User: The target is the F0F1 ATP synthase subunit epsilon from Marinilabiliaceae.

Target sequence: MDLNLEIITPQKILYSADVGLIQLPGINGSFTVLKNHAAIVSKLVKGKIRVIGKDGKESFFNCANGIFECKNNKATILLDSYKI

Starting antibody Fv, each chain numbered sequentially: VH: QVQLVQSGGEVKKPGASVKVSCKASGYTFTDHYISWVRQAPGQGLEWMGWISPESGKTNYEQKFQGRVTMTTDTSTGTAYMELRSLTSDDTAVYYCARIVSFEEFPGDGGIMDVWGQGTTVTVSS VL: DIQLTQSPDSLAVSLGERATINCKSSQSLRKPQNGPDRLAWYQQKPGQPPKLLIYWADIRASGVPDRFSGSGSGTDFTLTISSLQAEDVAVYYCQQDYSSPWTFGGGTKVDIK

A model of the two together, with the target as the first chain:
């Protein structure tokens, strides 16, 4: 079972794919999530989210704050967005 | 209140350079890229490039590579665009705009949500 | 480079009537596949900078009246002004932020008939 990531803003889904690696700016420091990671919920702080896709493609996302959840290889990032 | 205030209009001769300033206020300057866009009289909008105040990284539209330099001064919250070797084709209103982006790299998208008032640059002999 | 073709070039609409502006992209603007369409709409009144109306094809920016709406996906996009007001006389531009270089449509001038 592959690690699936969705990155969600209040308006729309920003990213949805199977991934190899997610690096996140957690409240207690940067941390990395791989396939078969134990269940986790973490508050995210200002920083960059790094995602490596199954194809090796690296993507970076800006985070002002948010919440990360991962369970059973289903990862969700809920981003708060700027008021546009 | 987010605001971008640009320097005043300028008249230049062909071959000269112009440097336009864009003073940002009402937000954390280093959180947002700045885009530069110009508009020739009676014409549409033309994207020139952007700059990251955080890193100093730039991306210039190929038409302007070699003639444009975008910089920032984070201590004053000011972005600058310098255009060299001016010709009459460079007569335009030059705008700065703040970019809001959920992606870090500019090729992955950005929204120009707040614009400066524009700076008229006239190039004539 | 991504070309954006706006139609019509100009449009005259009676006060209170609907104005419809089209923007066609030379390629799909959906990015990623399950993500937003990377298209924005701007209003520009004479002597003023552009003002953001719509981003991600159909999301209204803060403070924009609800008579402005965006629709479409992929390559075909529409800006609709449901009930034209006098202050809506302007040129309207679409713009893609899918990839560098960012490009604009040629503009659509909207006037009162």
């Amino acid at each position: 079972m592959d690690l699936n990531l969705e990155i969600i803003t209040p308006q729309k889904i920003l990213y949805s794919a199977d991934v190899g690696l997610i690096q996140l700016p957690g409240i207690n420091g940067s941390f990395t999530v791989l396939k078969n990671h134990a269940a986790i919920v973490s508050k995210l702080v200002k920083g960059k989210i790094r995602v490596i896709g199954k194809d090796g493609k690296e993507s970076f996302f800006n985070c002002a704050n948010g919440i990360f959840e991962c369970k059973n290889n289903k990862a969700t990032i809920l981003l708060d967005s700027y008021k546009i | 209140q987010v605001q971008l205030v640009q320097s005043g209009g300028e008249v230049k001769k062909p071959g000269a350079s112009v440097k336009v300033s864009c003073k940002a206020s009402g937000y954390t300057f280093t959180d947002h890229y700045i885009s530069w866009v110009r508009q020739a009289p009676g014409q549409g909008l033309e994207w020139m490039g952007w700059i990251s105040p955080e890193s100093g990284k730039t991306n210039y539209e190929q038409k302007f590579q070699g003639r444009v330099t975008m910089t920032t001064d984070t201590s004053t919250g000011t972005a600058y665009m310098e255009l060299r070797s001016l010709t009459s084709d460079d007569t335009a209103v030059y705008y700065c705009a703040r970019i809001v982006s959920f992606e870090e790299f500019p090729g992955d998208g950005g929204i120009m949500d707040v614009w400066g008032q524009g700076t008229t640059v006239t190039v004539s002999s | 480079d991504i070309q954006l073709t706006q139609s019509p070039d100009s449009l005259a609409v009676s006060l209170g009537e609907r104005a419809t502006i089209n923007c066609k992209s030379s390629q799909s603007l959906r990015k990623p596949q399950n993500g937003p369409d990377r298209l924005a709409w701007y209003q520009q009144k004479p002597g003023q900078p552009p003002k953001l109306l719509i981003y991600w094809a159909d999301i209204r920016a803060s403070g924009v009246p609800d008579r402005f709406s965006g629709s479409g996906s992929g390559t075909d996009f529409t800006l609709t002004i449901s009930s034209l007001q006098a202050e809506d006389v302007a040129v309207y531009y679409c713009q893609q932020d899918y990839s560098s270089p960012w490009t604009f449509g040629g503009g659509t001038k909207v006037d009162i008939k």

Expert: All structures and binding effects described here are computed, and none is measured in a laboratory.

User: Round 1 changes light tyrosine 55 to phenylalanine and light tryptophan 56 to leucine. What happens?

Expert: Predicted affinity decreases sharply, and the starting design remains the baseline. There, light Tyr55 rests against target Ile84, while light Trp56 lies on target Gln11 and Lys12, with a backbone hydrogen bond to Lys12. The variant has no reliable placement. Losing the broad tryptophan ring may matter, but the edits cannot be judged separately.

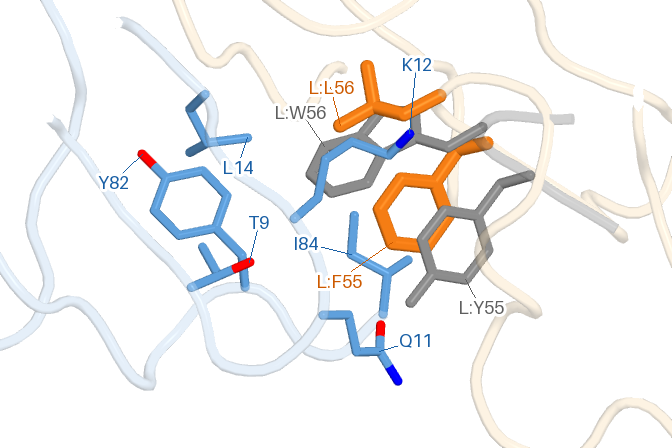
Light tyrosine 55 to phenylalanine and tryptophan 56 to leucine near target Gln11, Lys12 and Ile84, with old side chains gray, new ones orange and target residues blue. Dashes in these pictures mark polar contacts in a single prediction; the text follows the consensus of the predictions, so the two can differ.

User: What about heavy isoleucine 99 to threonine in round 2?

Expert: This edit is predicted to improve binding and joins the baseline. Neither side chain at this CDR-H3 position touches the target consistently, so contacts do not explain the gain. An indirect effect on loop shape is possible.

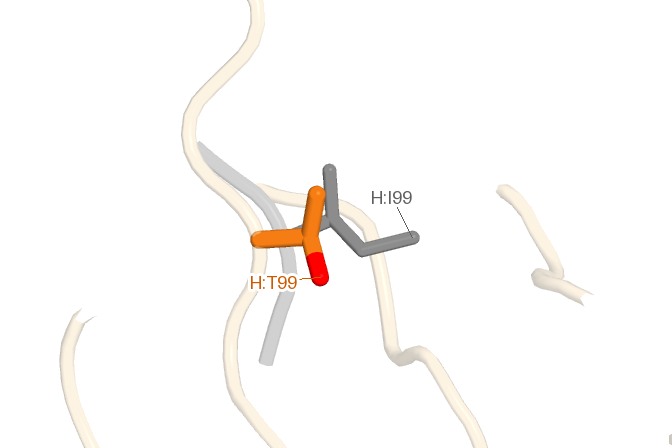
Heavy isoleucine 99 to threonine, with no target residue close enough to draw.

User: Round 3 pairs heavy glutamate 54 to serine with light aspartate 58 to glutamate.

Expert: The calculation strongly disfavors the pair, which is dropped. In the baseline, heavy Glu54 in CDR-H2 forms a salt bridge with target Lys48, and light Asp58 in CDR-L2 forms one with target Lys12. Serine removes a charge, while glutamate keeps one but extends its reach. Either could disturb the pairing, though the variant's position is too uncertain to tell.

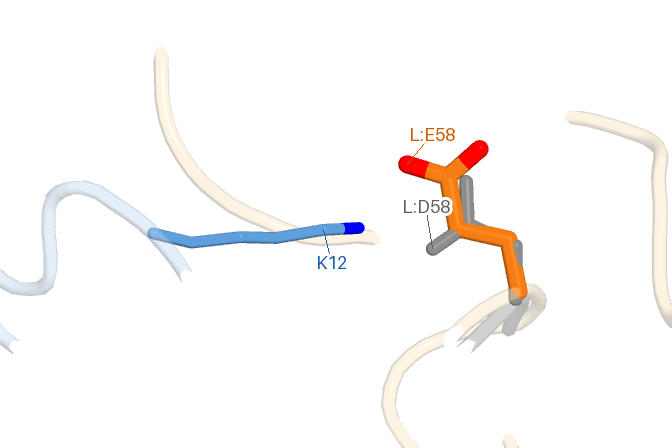
Light aspartate 58 to glutamate near target Lys12, overlaid on the earlier design's pose.

User: And round 4, with heavy aspartate 31 to glutamate and light aspartate 58 to glutamate?

Expert: It is far inferior by the score, so the baseline stands. Heavy Asp31 in CDR-H1 normally pairs with target Lys46, as light Asp58 does with target Lys12. Both charges survive, yet no dependable binding pose emerges. Side-chain length may therefore matter at one or both sites.

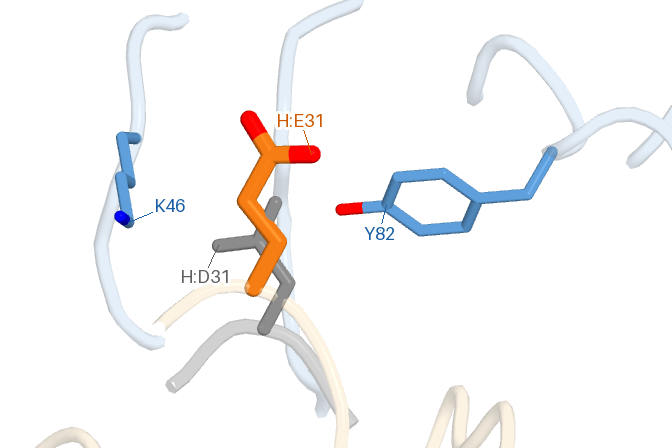
Heavy aspartate 31 to glutamate near target Lys46 and Tyr82.

User: Round 5 takes heavy phenylalanine 102 to valine and light tyrosine 55 to threonine.

Expert: Together they are predicted to impair binding severely, and neither is kept. Heavy Phe102 in CDR-H3 nestles against target Thr9, Leu14 and Ser81 and shares a backbone hydrogen bond with target Asn62. Light Tyr55, in the framework, covers target Ile84. Small branched side chains probably cannot fill the space of these rings, and the variant is not placed with confidence.

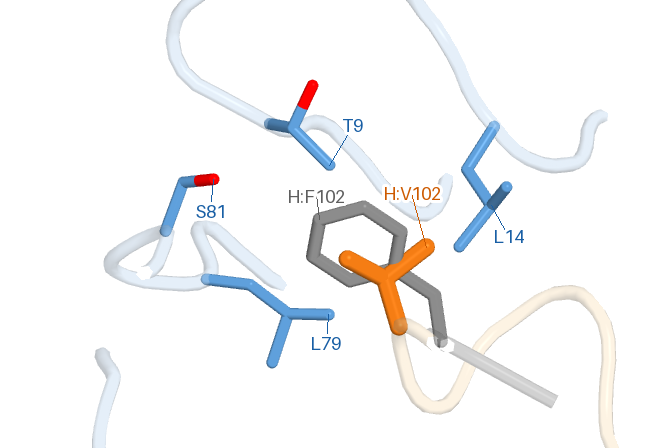
Heavy phenylalanine 102 to valine near target Thr9, Leu14, Leu79 and Ser81, overlaid on the earlier design's pose.

User: How does round 6 fare, with heavy aspartate 31 to glutamate, light proline 36 to alanine and light tyrosine 55 to tryptophan?

Expert: Predicted affinity falls steeply, and the set is discarded. It lengthens the acid facing target Lys46, enlarges the ring on target Ile84, and removes a rigid CDR-L1 proline that grazes target Lys12 and Ile13. Without a trustworthy pose, the cause stays open.

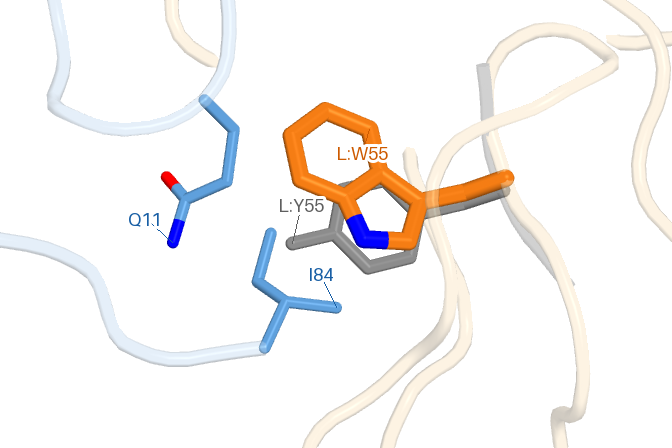
Light tyrosine 55 to tryptophan near target Gln11 and Ile84.

User: Round 7 changes only heavy glutamate 103 to phenylalanine.

Expert: The edit is predicted to be harmless, scoring about level with the baseline, and is not adopted. Heavy Glu103 leans on target Phe61. Phenylalanine keeps that contact and also reaches target Leu14. A ring suits those hydrophobic neighbors, but the added contact brings no clear benefit.

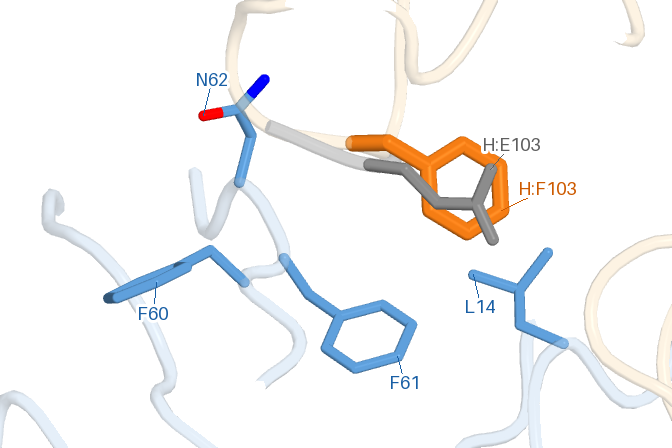
Heavy glutamate 103 to phenylalanine near target Leu14, Phe60, Phe61 and Asn62.

User: What does light glycine 35 to tyrosine do in round 8?

Expert: It is predicted to be very harmful by itself, so glycine stays. Light Gly35 in CDR-L1 only brushes target Ile13, and with tyrosine the antibody finds no convincing pose. The ring may lack room, or the loop may need backbone angles that glycine adopts most easily.

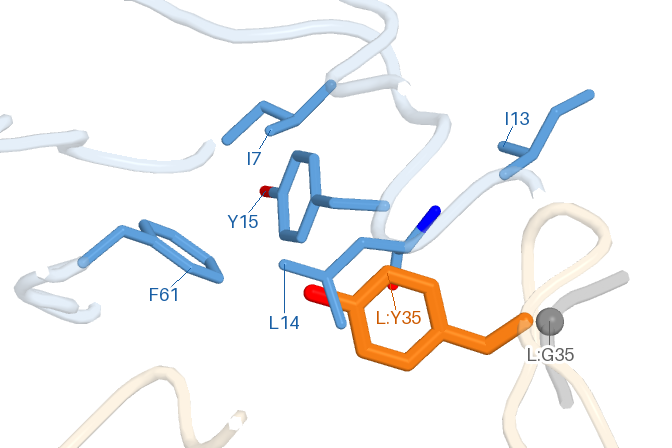
Light glycine 35 to tyrosine near target Ile13, Leu14 and Tyr15, overlaid on the earlier design's pose.

User: Round 9 combines heavy glutamate 103 to phenylalanine, heavy glutamate 104 to proline and light proline 32 to aspartate.

Expert: The combination is inferior by the score and is set aside. Heavy Glu104 has a salt bridge to target Lys48 and a backbone hydrogen bond with target Phe60. Proline loses both, although it sits against target Lys48, Phe60, Phe61 and Asn62, and heavy Phe105 now settles on target Phe60. Heavy Phe103 keeps to target Phe61. Light residue 32 goes from skimming target Leu14 and Tyr15 to skimming only Leu14. Proline has no backbone NH to donate, which could contribute to the decline, but its effect is not isolated.

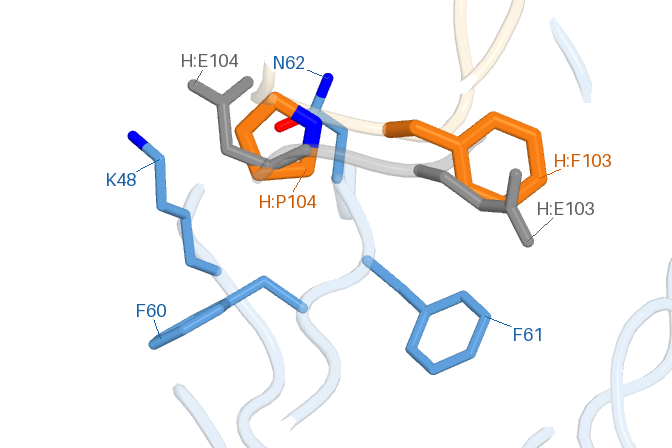
Heavy glutamate 103 to phenylalanine and glutamate 104 to proline near target Lys48, Phe60, Phe61 and Asn62.

User: Round 10 has heavy phenylalanine 105 to leucine, heavy proline 106 to glycine and light arginine 38 to leucine.

Expert: These are heavily disfavored by the calculation, leaving the baseline unchanged. Heavy Phe105 only grazes target Ser59 and Phe60, light Arg38 grazes target Leu14, and heavy Pro106 has no lasting contact. Such slight contacts hardly explain why the pose becomes unreliable. One possibility is that glycine loosens CDR-H3.

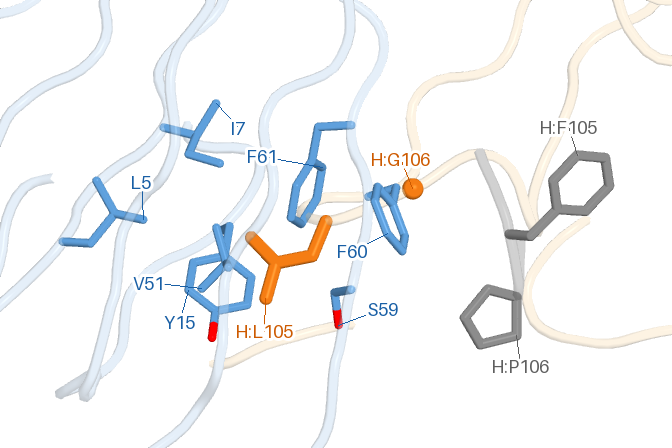
Heavy phenylalanine 105 to leucine and proline 106 to glycine near target Ser59, Phe60 and Phe61, overlaid on the earlier design's pose.

User: In round 11, heavy phenylalanine 102 to valine comes with light aspartate 58 to tyrosine.

Expert: A large decrease in predicted affinity rules out this pair. It removes both the ring against target Thr9, Leu14 and Ser81 and the charge that pairs with target Lys12. Either loss might account for the lack of a settled pose.

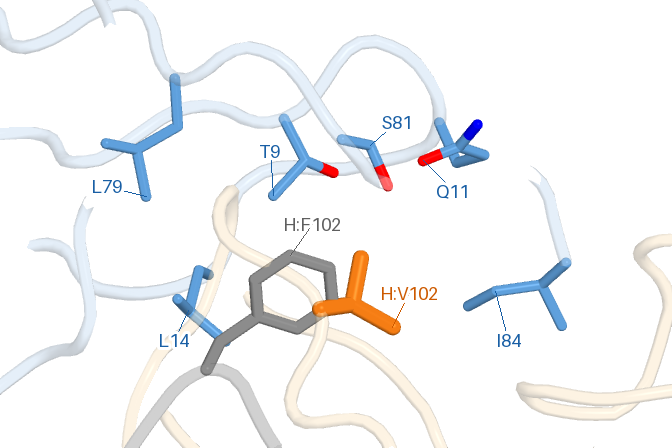
Heavy phenylalanine 102 to valine near target Thr9, Leu14 and Ser81, overlaid on the earlier design's pose.

User: What of round 12, with heavy glutamate 104 to isoleucine, light glycine 35 to tyrosine and light proline 36 to arginine?

Expert: The set is predicted to impair binding greatly and is rejected. Isoleucine cannot keep the salt bridge to target Lys48, arginine puts positive charge near target Lys12, and the resulting pose is uncertain. However, light Tyr35 alone gives a similar result, so this says little about the other edits.

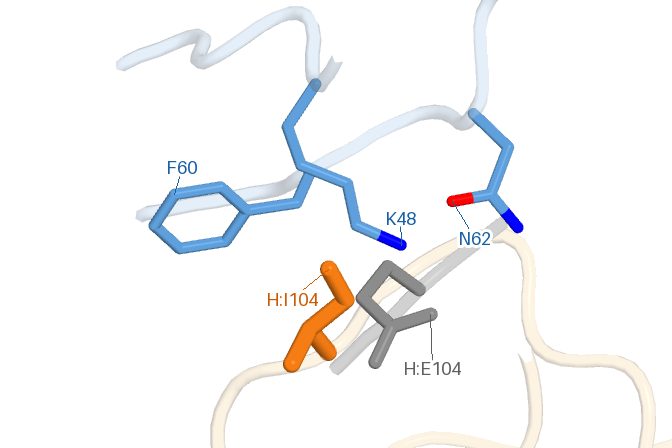
Heavy glutamate 104 to isoleucine near target Lys48, Phe60 and Asn62.

User: Round 13 tries heavy threonine 30 to glutamine, heavy glutamate 103 to asparagine and light proline 36 to glutamine.

Expert: By the score it is much inferior, and nothing carries forward. In the baseline, heavy Thr30 lies at the edge of target Lys46, heavy Glu103 rests on target Phe61, and light Pro36 brushes target Lys12 and Ile13. Shorter asparagine might cover the aromatic ring poorly, or CDR-L1 might need its proline. No credible pose is available to decide.

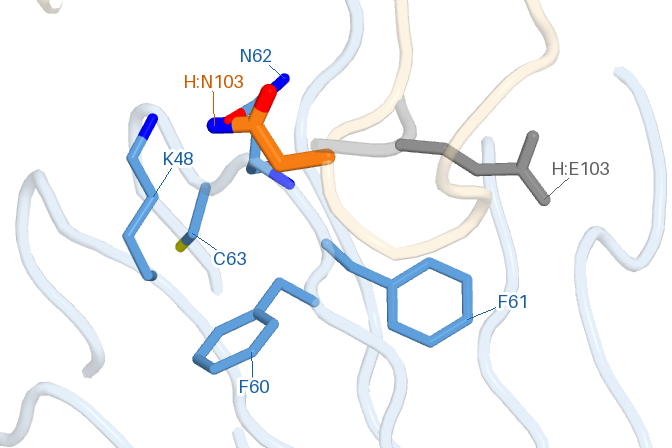
Heavy glutamate 103 to asparagine near target Phe60, Phe61 and Asn62, overlaid on the earlier design's pose.

User: Round 14 edits the heavy chain: threonine 28 to aspartate, glutamate 103 to phenylalanine and glutamate 104 to valine.

Expert: Predicted affinity increases, and all three enter the baseline. Heavy Thr28 makes no steady contact, whereas Asp28 forms a salt bridge with target Lys46. Heavy Phe103 adds target Leu14 to its contact with Phe61. Heavy Val104 gives up the salt bridge to target Lys48 but lies against target Lys48, Phe60 and Phe61. Unlike proline, it preserves the backbone hydrogen bond with Phe60, so that bond may matter more than the charge. Since Phe103 alone is neutral, the gain plausibly involves Asp28, Val104 or both.

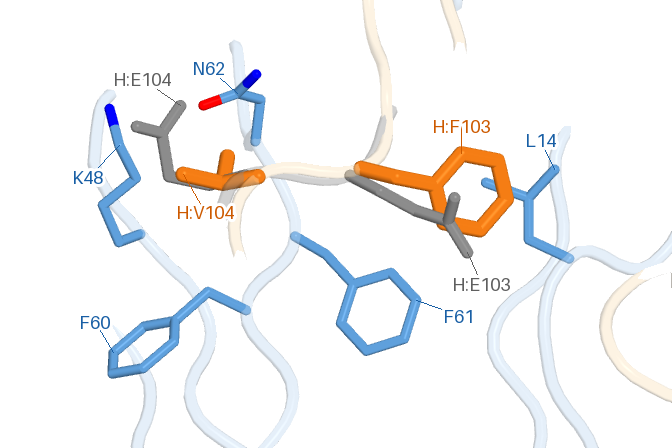
Heavy glutamate 103 to phenylalanine and glutamate 104 to valine near target Leu14, Lys48, Phe60 and Phe61.

User: Round 15 brings heavy phenylalanine 102 to valine, light aspartate 58 to asparagine and light isoleucine 59 to histidine.

Expert: This is predicted to be severely harmful, so the baseline holds. Heavy Phe102, which now also reaches target Ile84, loses its ring. Asparagine neutralizes the partner of target Lys12, and histidine replaces a nonpolar side chain lying on target Gln11 and Lys12. The variant cannot be positioned reliably, and each edit could contribute.

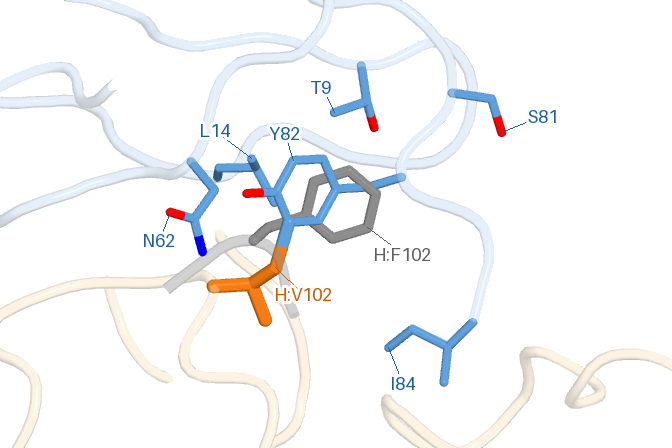
Heavy phenylalanine 102 to valine near target Thr9, Leu14, Ser81 and Ile84.

User: And round 16, with heavy phenylalanine 102 to tyrosine and heavy phenylalanine 103 to glutamate?

Expert: The calculation favors this pair, which becomes the baseline. Heavy Tyr102 retains the contacts with target Thr9 and Leu14 and the backbone bond with target Asn62. It trades target Ser81 and Ile84 for Tyr82 and hydrogen bonds to that residue's backbone, presumably through its new hydroxyl. Heavy Glu103 stays on target Phe61 but leaves Leu14.

Elsewhere, light Pro36 settles against target Lys12, while light Pro32 loses its packing on target Tyr15 and light Asn34 its hydrogen bond to the backbone of target Ser16. The earlier tie at heavy position 103 suggests tyrosine drives the gain, though it is never tested alone.

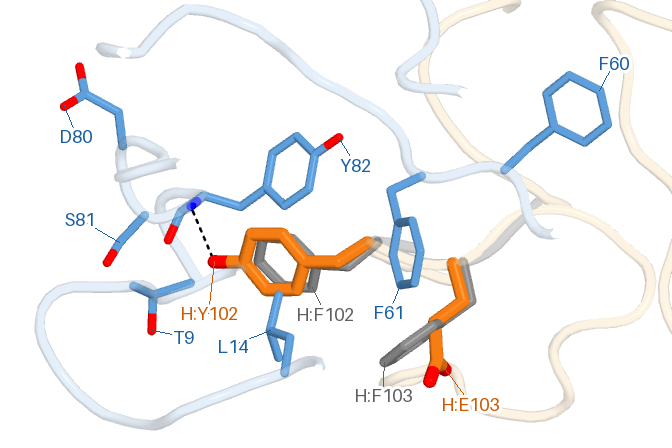
Heavy phenylalanine 102 to tyrosine and phenylalanine 103 to glutamate near target Thr9, Leu14, Phe61 and Tyr82.

User: Which design is best overall, and what does this target want?

Expert: The round 16 design is far superior to the start by the score, with moderate confidence in its predicted interface. It carries four heavy-chain edits: threonine 28 to aspartate, isoleucine 99 to threonine, phenylalanine 102 to tyrosine and glutamate 104 to valine.

Final sequence: VH: QVQLVQSGGEVKKPGASVKVSCKASGYDFTDHYISWVRQAPGQGLEWMGWISPESGKTNYEQKFQGRVTMTTDTSTGTAYMELRSLTSDDTAVYYCARTVSYEVFPGDGGIMDVWGQGTTVTVSS VL: DIQLTQSPDSLAVSLGERATINCKSSQSLRKPQNGPDRLAWYQQKPGQPPKLLIYWADIRASGVPDRFSGSGSGTDFTLTISSLQAEDVAVYYCQQDYSSPWTFGGGTKVDIK

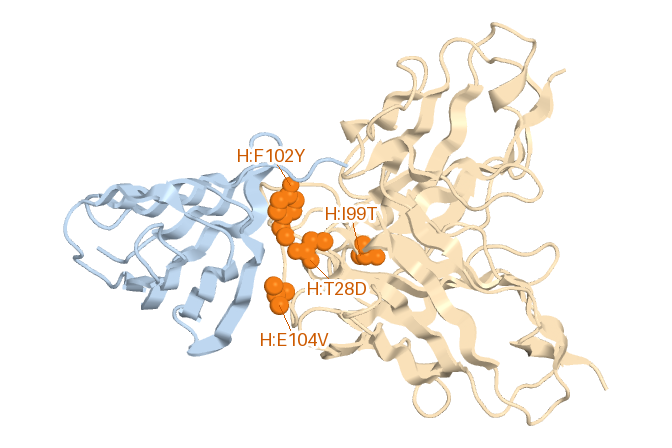
The final complex, with the target pale blue, the binder pale orange and side chains that differ from the start as orange spheres.

The predictions favor a CDR-H3 that pairs its backbone with target Phe60 and Asn62. Heavy position 102 suits an aromatic ring against target Thr9 and Leu14, preferably tyrosine, which can also bond to the backbone of target Tyr82. Heavy position 103 accepts glutamate or phenylalanine over target Phe61, 104 accommodates valine, and 99 prefers threonine to isoleucine.

Around this center, the favored designs meet the target's lysines with acids: heavy Asp28 and Asp31 at Lys46, heavy Glu54 at Lys48, and light Asp58 at Lys12. Aromatic and nonpolar side chains supply the packing, with heavy His32 and Val100 on target Tyr82, heavy Val100, heavy Ile111 and light Tyr55 on target Ile84, and light Trp56 and Ile59 on target Gln11 and Lys12.

The clearest thing to avoid is tyrosine in place of light Gly35. The predictions also disfavor valine at heavy 102, proline at heavy 104, and the replacements tried at heavy 31 and light 36, 55, 56 and 58, although that evidence comes only from combined edits.